Researcher: A glutamate on a loop, next to an isoleucine, marks this site on a Bacillus endospore appendages core domain-containing protein.

The target is: MTISNLTCCSYKKIVQDRICTAWSITGGEIGVQTIYSNNFSKNITASGFIKYQIGTNEITVDFFQGTTVIDSITLQPQSSGTFTVKGFTHIQIVTATGLHQGEFCMTLSYPLQ

The starting 70-residue minibinder is: SRLIERVIRRLEEIKARAKPYQRIVIDALIRLLRRGDRELARRAKRIFDEAEGAEEMKREFMRLLLELQQ

In silico complex, binder last:
Amino acid sequence: MTISNLTCCSYKKIVQDRICTAWSITGGEIGVQTIYSNNFSKNITASGFIKYQIGTNEITVDFFQGTTVIDSITLQPQSSGTFTVKGFTHIQIVTATGLHQGEFCMTLSYPLQ
Amino acid sequence: SRLIERVIRRLEEIKARAKPYQRIVIDALIRLLRRGDRELARRAKRIFDEAEGAEEMKREFMRLLLELQQ
Repeated sequence: MTISNLTCCSYKKIVQDRICTAWSITGGEIGVQTIYSNNFSKNITASGFIKYQIGTNEITVDFFQGTTVIDSITLQPQSSGTFTVKGFTHIQIVTATGLHQGEFCMTLSYPLQ
Repeated sequence: SRLIERVIRRLEEIKARAKPYQRIVIDALIRLLRRGDRELARRAKRIFDEAEGAEEMKREFMRLLLELQQ
């Protein structure tokens, strides 16, 4: 019997990073801001939340793989959303005109290498 | 103007099948067109006439709006 199940915590080293930041977008006709870009080109898994605290119109939070939206969250003012998404290259918020603000936190998991 | 009204009507048609962030862009275009921006209407019509497929069309509308607000 191999003893792989009895070895230390992980078969493969997994790195977890936690990123939290406030976001603030003032739209002209619209607002568009990339709030995270993936530098690794590897399979990233992320779980987190977006809070939309100040603003008057719905916004979207879009997870892109290249030019393709692979997941999307639509939020009304004073609401929040959670997500678990894999394989994205960047996260973008799209807003209408005016000031939009909130918070963003996520935990990224990815293998070393 | 007839051009503006036609462009708005076509934008409302494509909005029905657009992704949420694309709807935000389309609504902004319609709002500007309702202010009587004829140059915007001509540029939107060129995108309608020249884009290859619905997704390229919607990307071109986003680029147009971002250009205008710079």

Modeller: Binder helices 2 and 4 meet that loop and nearby strands. All structures and binding effects here are predicted from modelled interfaces, not measured.

Researcher: What does Y21->R + L32->R + R35->K + Q69->L do to the binder? Y21 rests on target T60, D62, V69 and V94. L32 touches target E29, which R35 grazes. Q69 meets target G28 and I30 and hydrogen-bonds to the loop backbone.

Modeller: Computed binding goes down sharply, with no reliable pose. Losing the ring and the hydrogen-bonding amide could both matter, but their effects cannot be separated.

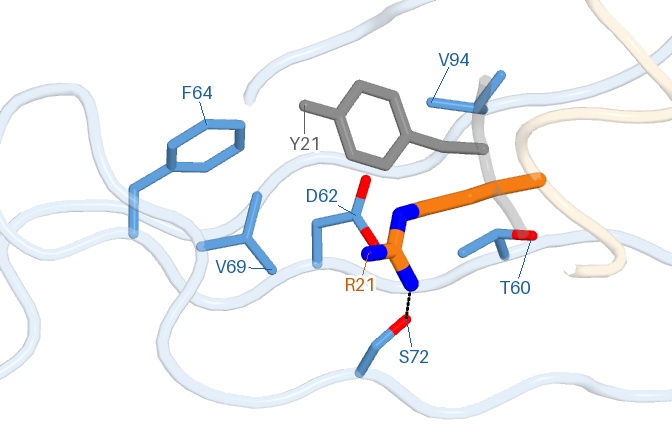
Binder Y21->R near target T60, D62, V69 and V94, with the old side chain gray, the new one orange and target residues blue. Only one of the repeated predictions is pictured each time, with dashes for its possible hydrogen bonds; only those that persist from model to model count as bonds in the text.

Researcher: And L32->A alone, shortening the leucine against target E29?

Modeller: It ranks far worse and cannot be placed confidently. In this starting sequence, the leucine may help seat helix 2 against the loop.

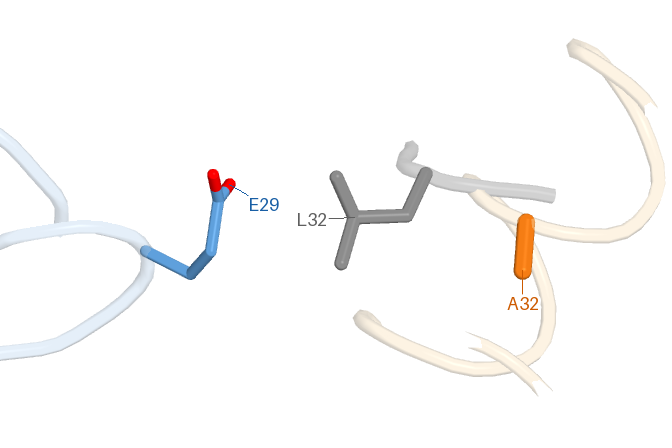
Binder L32->A beside target E29, overlaid on the earlier pose.

Researcher: What about R31->P? The arginine forms a salt bridge with target E29 and hydrogen-bonds to its backbone.

Modeller: That is predicted to be highly damaging, and no dependable pose emerges. Proline offers neither interaction and probably distorts helix 2.

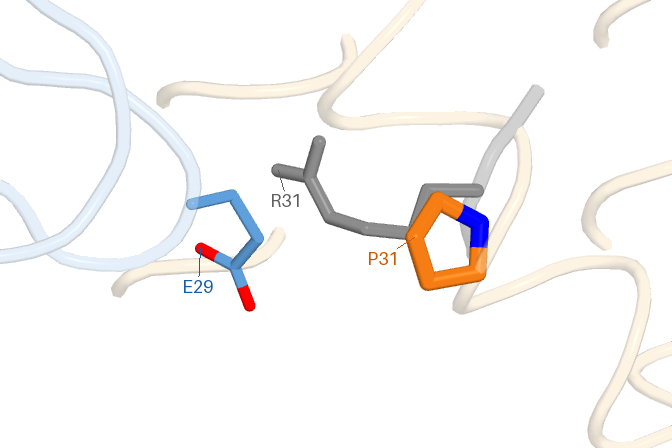
Binder R31->P beside target E29.

Researcher: L66->V changes a helix 4 leucine lying against target I30 and V32. How does it fare?

Modeller: It ranks worse, so the starting design remains the current lead. Valine only brushes target V32 and seems too short to cover this hydrophobic pair.

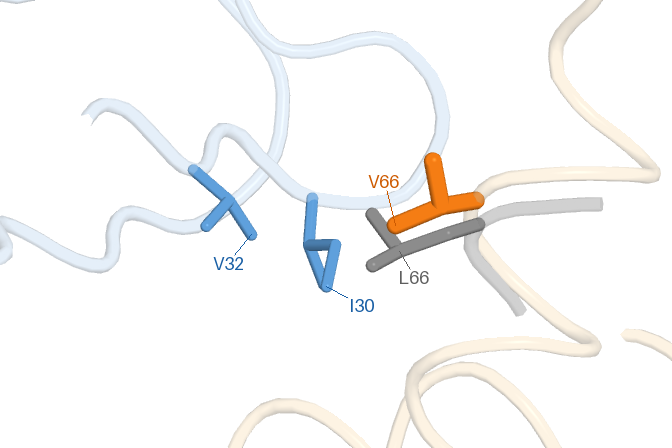
Binder L66->V with target I30 and V32.

Researcher: What of E60->D, at a helix 4 position without lasting target contact?

Modeller: Computed binding goes up, making this the current lead. The aspartate also stays off the target, while binder K19 gains contact with target V69. Any benefit appears indirect.

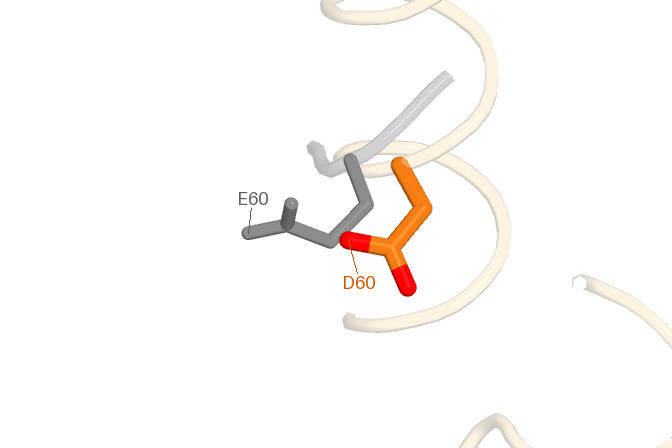
Binder E60->D, with no target residue near enough to draw.

Researcher: On that background, what about Y21->F + V25->R + L65->Y + Q69->L? Y21's target patch now includes F64, and V25 grazes target I30. L65 lies on target E29 and I30, whose backbone Q69 hydrogen-bonds.

Modeller: The design ranks far worse, and the binder shifts. F21 retains only target V69, R25 meets target V94, and binder Y65 and L69 disengage. Binder R43 gains a salt bridge to target E29, apparently too little to offset helix 4's lost grip.

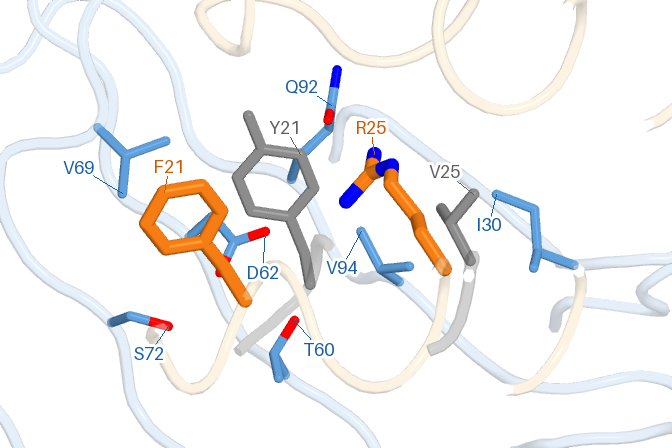
Binder Y21->F + V25->R with target I30, T60, D62, V69 and V94.

Researcher: And K58->Y? This helix 4 lysine has no regular target partner.

Modeller: It is predicted to be beneficial and joins E60->D in the current lead. The tyrosine has no regular partner either. Binder M62 gains target I30, while binder K19, L65 and L66 lose contacts, so the improvement has no clear explanation.

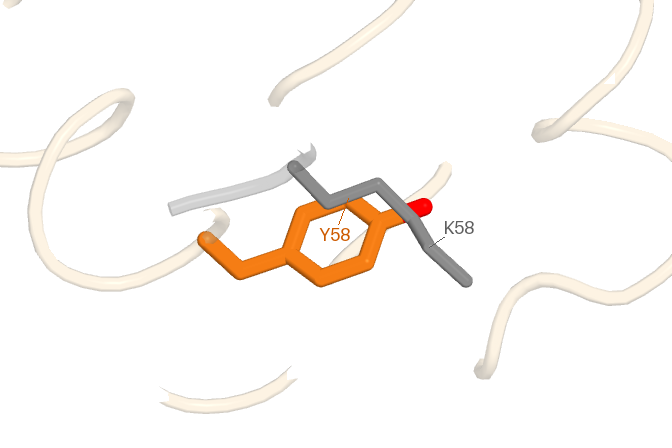
Binder K58->Y, with no target residue within drawing range.

Researcher: What happens with I24->W, where isoleucine sits against target V94?

Modeller: Computed binding drops steeply, leaving no convincing pose. The indole is probably too bulky between helix 2 and the target strand.

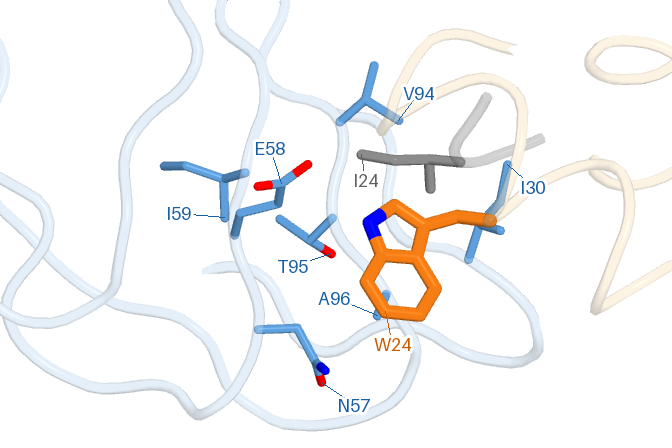
Binder I24->W among target I30, I59, V94 and T95.

Researcher: How about P20->T + I24->M + V25->K + A28->W? I24 contacts target V94. The others touch the target lightly: P20 at T60 and T74, V25 at I30, and A28 at E29 and I30.

Modeller: The combination is predicted to be strongly deleterious, with no trustworthy placement. Added bulk and charge may crowd helix 2's contact face, though no single mutation can be blamed.

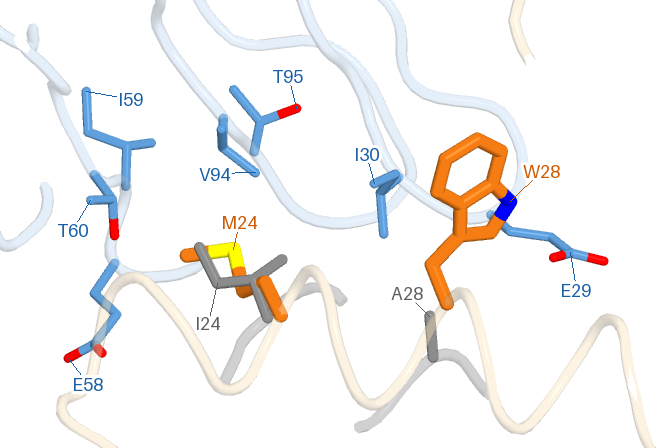
Binder I24->M + A28->W with target E29, I30, I59 and V94.

Researcher: And L32->A + R38->E + R59->M + L68->V? L32 contacts target E29 and R59 skims target T67. Binder R38, in helix 3, and L68 have no steady target contact.

Modeller: This ranks better, and all four mutations enter the current lead. M59 settles against target F64 and T67, plausibly a good nonpolar match. A32 hardly reaches target E29, but binder R35 now forms a salt bridge there and L65 regains its contact. These gains may explain why L32->A, damaging alone, is accommodated here, although no mutation can take individual credit.

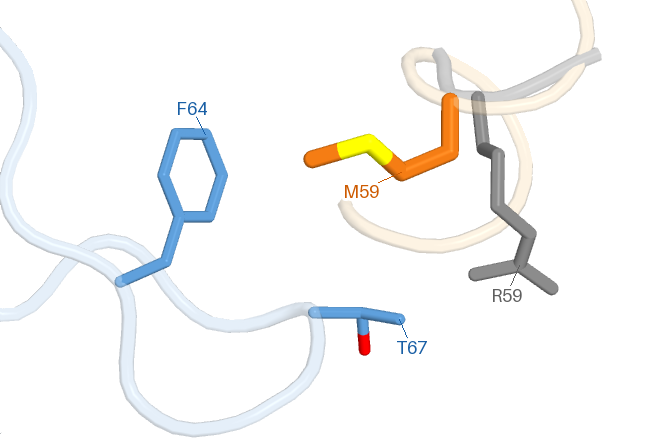
Binder R59->M with target F64 and T67.

Researcher: What does P20->F do? The helix 2 proline just grazes target T60 and T74.

Modeller: Computed binding goes down. Phenylalanine still only grazes them. Despite new contacts elsewhere, binder Y21 loses target F64 and V94, suggesting a poorer seat for its ring.

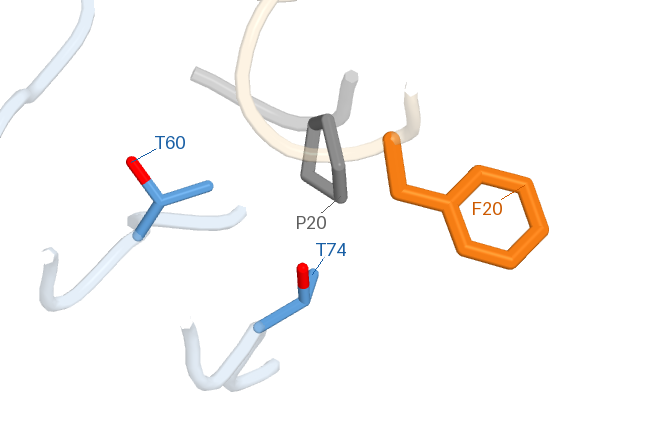
Binder P20->F with target T60 and T74.

Researcher: And I24->R, with the isoleucine now against target I59 and V94?

Modeller: It ranks much worse. Arginine reaches target I30, V94 and T95, and binder R31 regains its salt bridge to target E29, but Y21 loses target T60. Placing a charge among nonpolar side chains is probably costly.

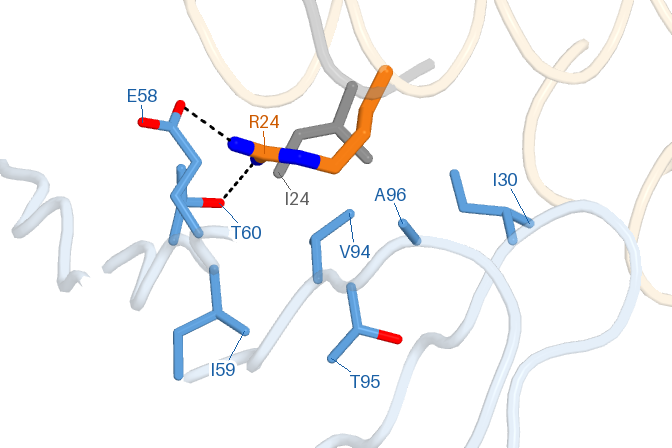
Binder I24->R among target I30, I59, V94 and T95.

Researcher: What about A28->L + L65->Q + L66->V + Q69->I? All four original residues engage target I30. L65 and Q69 also meet target E29, and L66 meets target V32.

Modeller: These are predicted to be severely damaging together, and the pose is uncertain. Isoleucine cannot supply glutamine's hydrogen bonds, and the other mutations may spoil the fit around the loop.

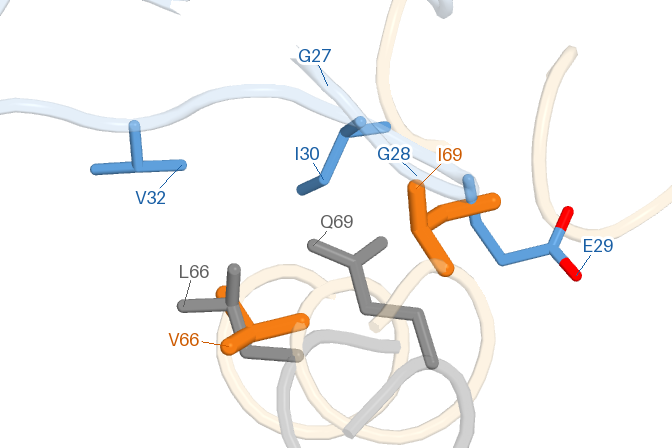
Binder Q69->I + L66->V overlaid on the earlier pose, with target G28, E29, I30 and V32.

Researcher: How does Y21->W + R31->Y + R35->Q + L66->F fare? Y21 covers its strand patch, R31 brushes target T97, R35 pairs with target E29, and L66 covers target I30 and V32.

Modeller: Computed binding falls a long way, without a credible pose. Larger rings may fit poorly, and neutral glutamine cannot keep the salt bridge.

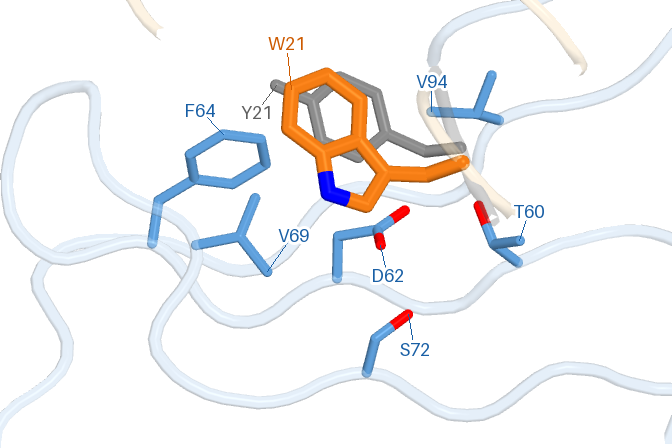
Binder Y21->W overlaid on the earlier pose, with target T60, D62, F64, V69 and V94.

Researcher: And L65->P, replacing the leucine against target E29 and I30?

Modeller: It is predicted to be highly deleterious, with no reliable placement. Proline likely disrupts helix 4 where it meets the loop, besides removing nonpolar surface.

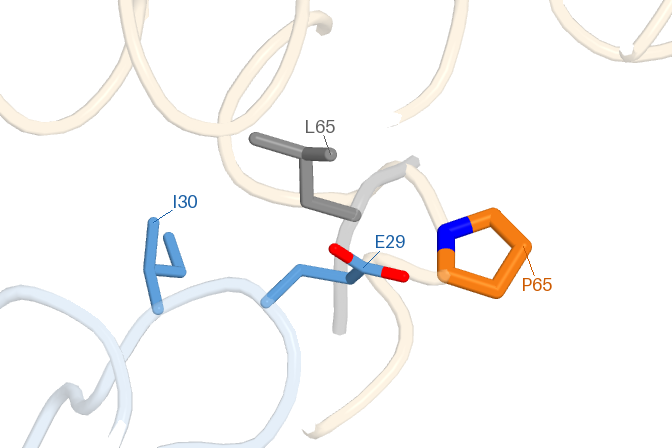
Binder L65->P overlaid on the earlier pose, beside target E29 and I30.

Researcher: What does I24->A do to the contact with target I59 and V94?

Modeller: The design ranks far worse. Alanine scarcely reaches target I30 and V94, and binder Y21 loses target T60. A methyl group probably leaves this hydrophobic space underfilled.

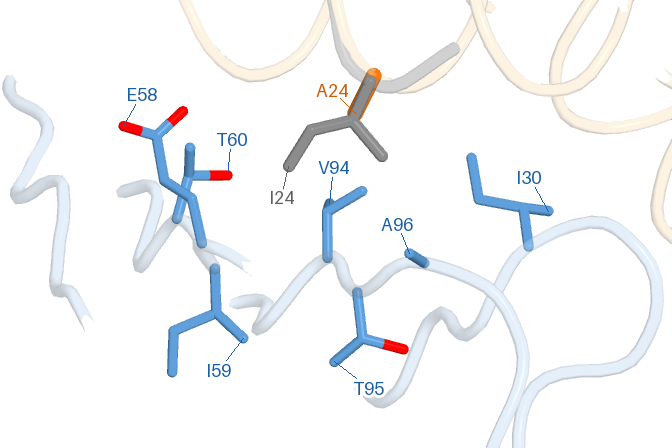
Binder I24->A with target I30, I59, T60 and V94.

Researcher: What of R35->Y + L65->I + L66->F + Q69->F? R35 pairs with target E29, the leucines flank target I30, and Q69 hydrogen-bonds to the loop backbone.

Modeller: Computed binding goes down heavily, and no pose is convincing. The salt bridge and amide hydrogen bonds can no longer form, and added hydrophobic bulk apparently does not replace them.

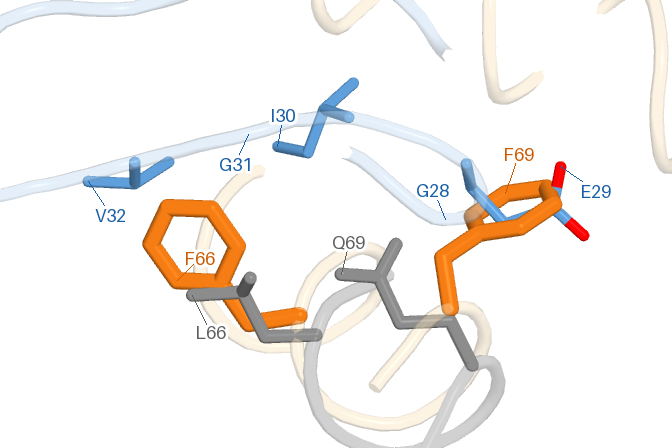
Binder Q69->F + L66->F overlaid on the earlier pose, with target G28, E29, I30 and V32.

Researcher: And L66->K, at the leucine covering target I30 and V32?

Modeller: That ranks worse. Lysine keeps only target V32, and binder M59 loses target F64. Its charged chain seems an incomplete substitute for leucine's nonpolar branch.

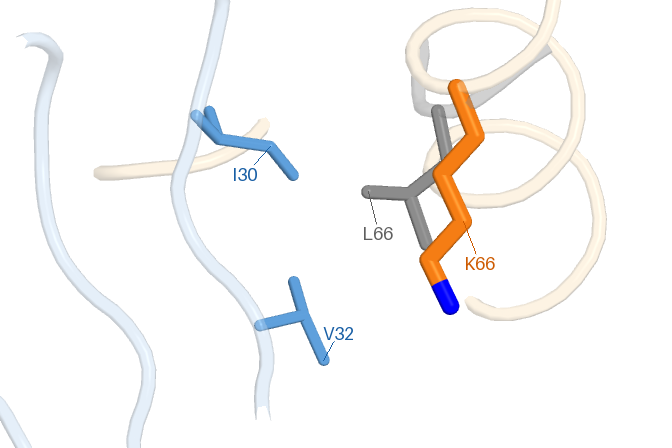
Binder L66->K with target I30 and V32.

Researcher: How about M62->E? This helix 4 methionine also lies on target I30 and V32.

Modeller: It is predicted to be very damaging. Glutamate retains only target V32, and binder Y21 loses target F64 and V94. A carboxylate probably suits this hydrophobic surface poorly.

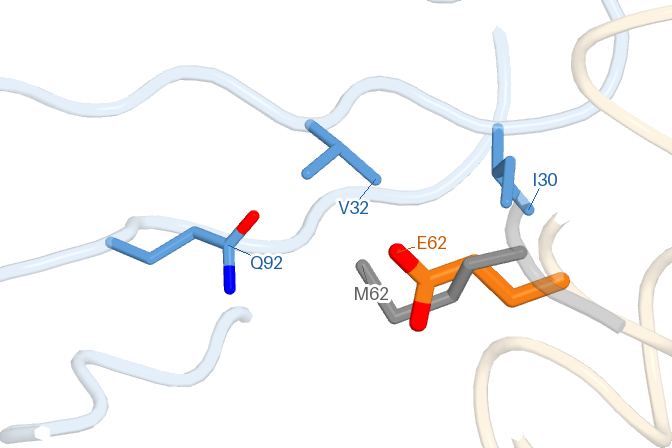
Binder M62->E with target I30, V32 and Q92.

Researcher: Which design ranks best overall?

Modeller: The current lead, carrying L32->A + R38->E + K58->Y + R59->M + E60->D + L68->V. It ranks far better than the start and has a confidently predicted interface.

Its sequence is: SRLIERVIRRLEEIKARAKPYQRIVIDALIRALRRGDEELARRAKRIFDEAEGAEEMYMDFMRLLLEVQQ

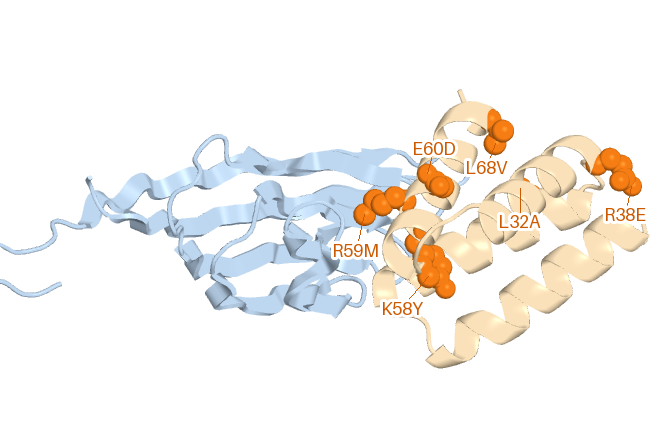
The final complex, with the target pale blue, the binder pale orange and side chains that differ from the start as orange spheres.

Researcher: What does this target want from a binder?

Modeller: On helix 2, the predictions favor Y21 spread over target T60, D62, F64, V69 and V94, and a medium-sized hydrophobic residue, I24, against target I59 and V94. Tryptophan, arginine and alanine at binder position 24 each rank far worse.

On helix 4, they favor nonpolar M62, L65 and L66 around target I30, with M62 and L66 also covering target V32. The best design adds M59 against target F64 and T67. Its polar links are R35's salt bridge to target E29 and Q69's hydrogen bonds to the backbone of target E29 and I30. The case for binder Y21, R35, M59 and Q69 is less direct, since those positions change only in combinations.

The predictions argue against proline within the contacting stretches of helix, charge at binder positions 24, 62 and 66, shorter side chains at 24 and 66, and large rings at 20 and 24.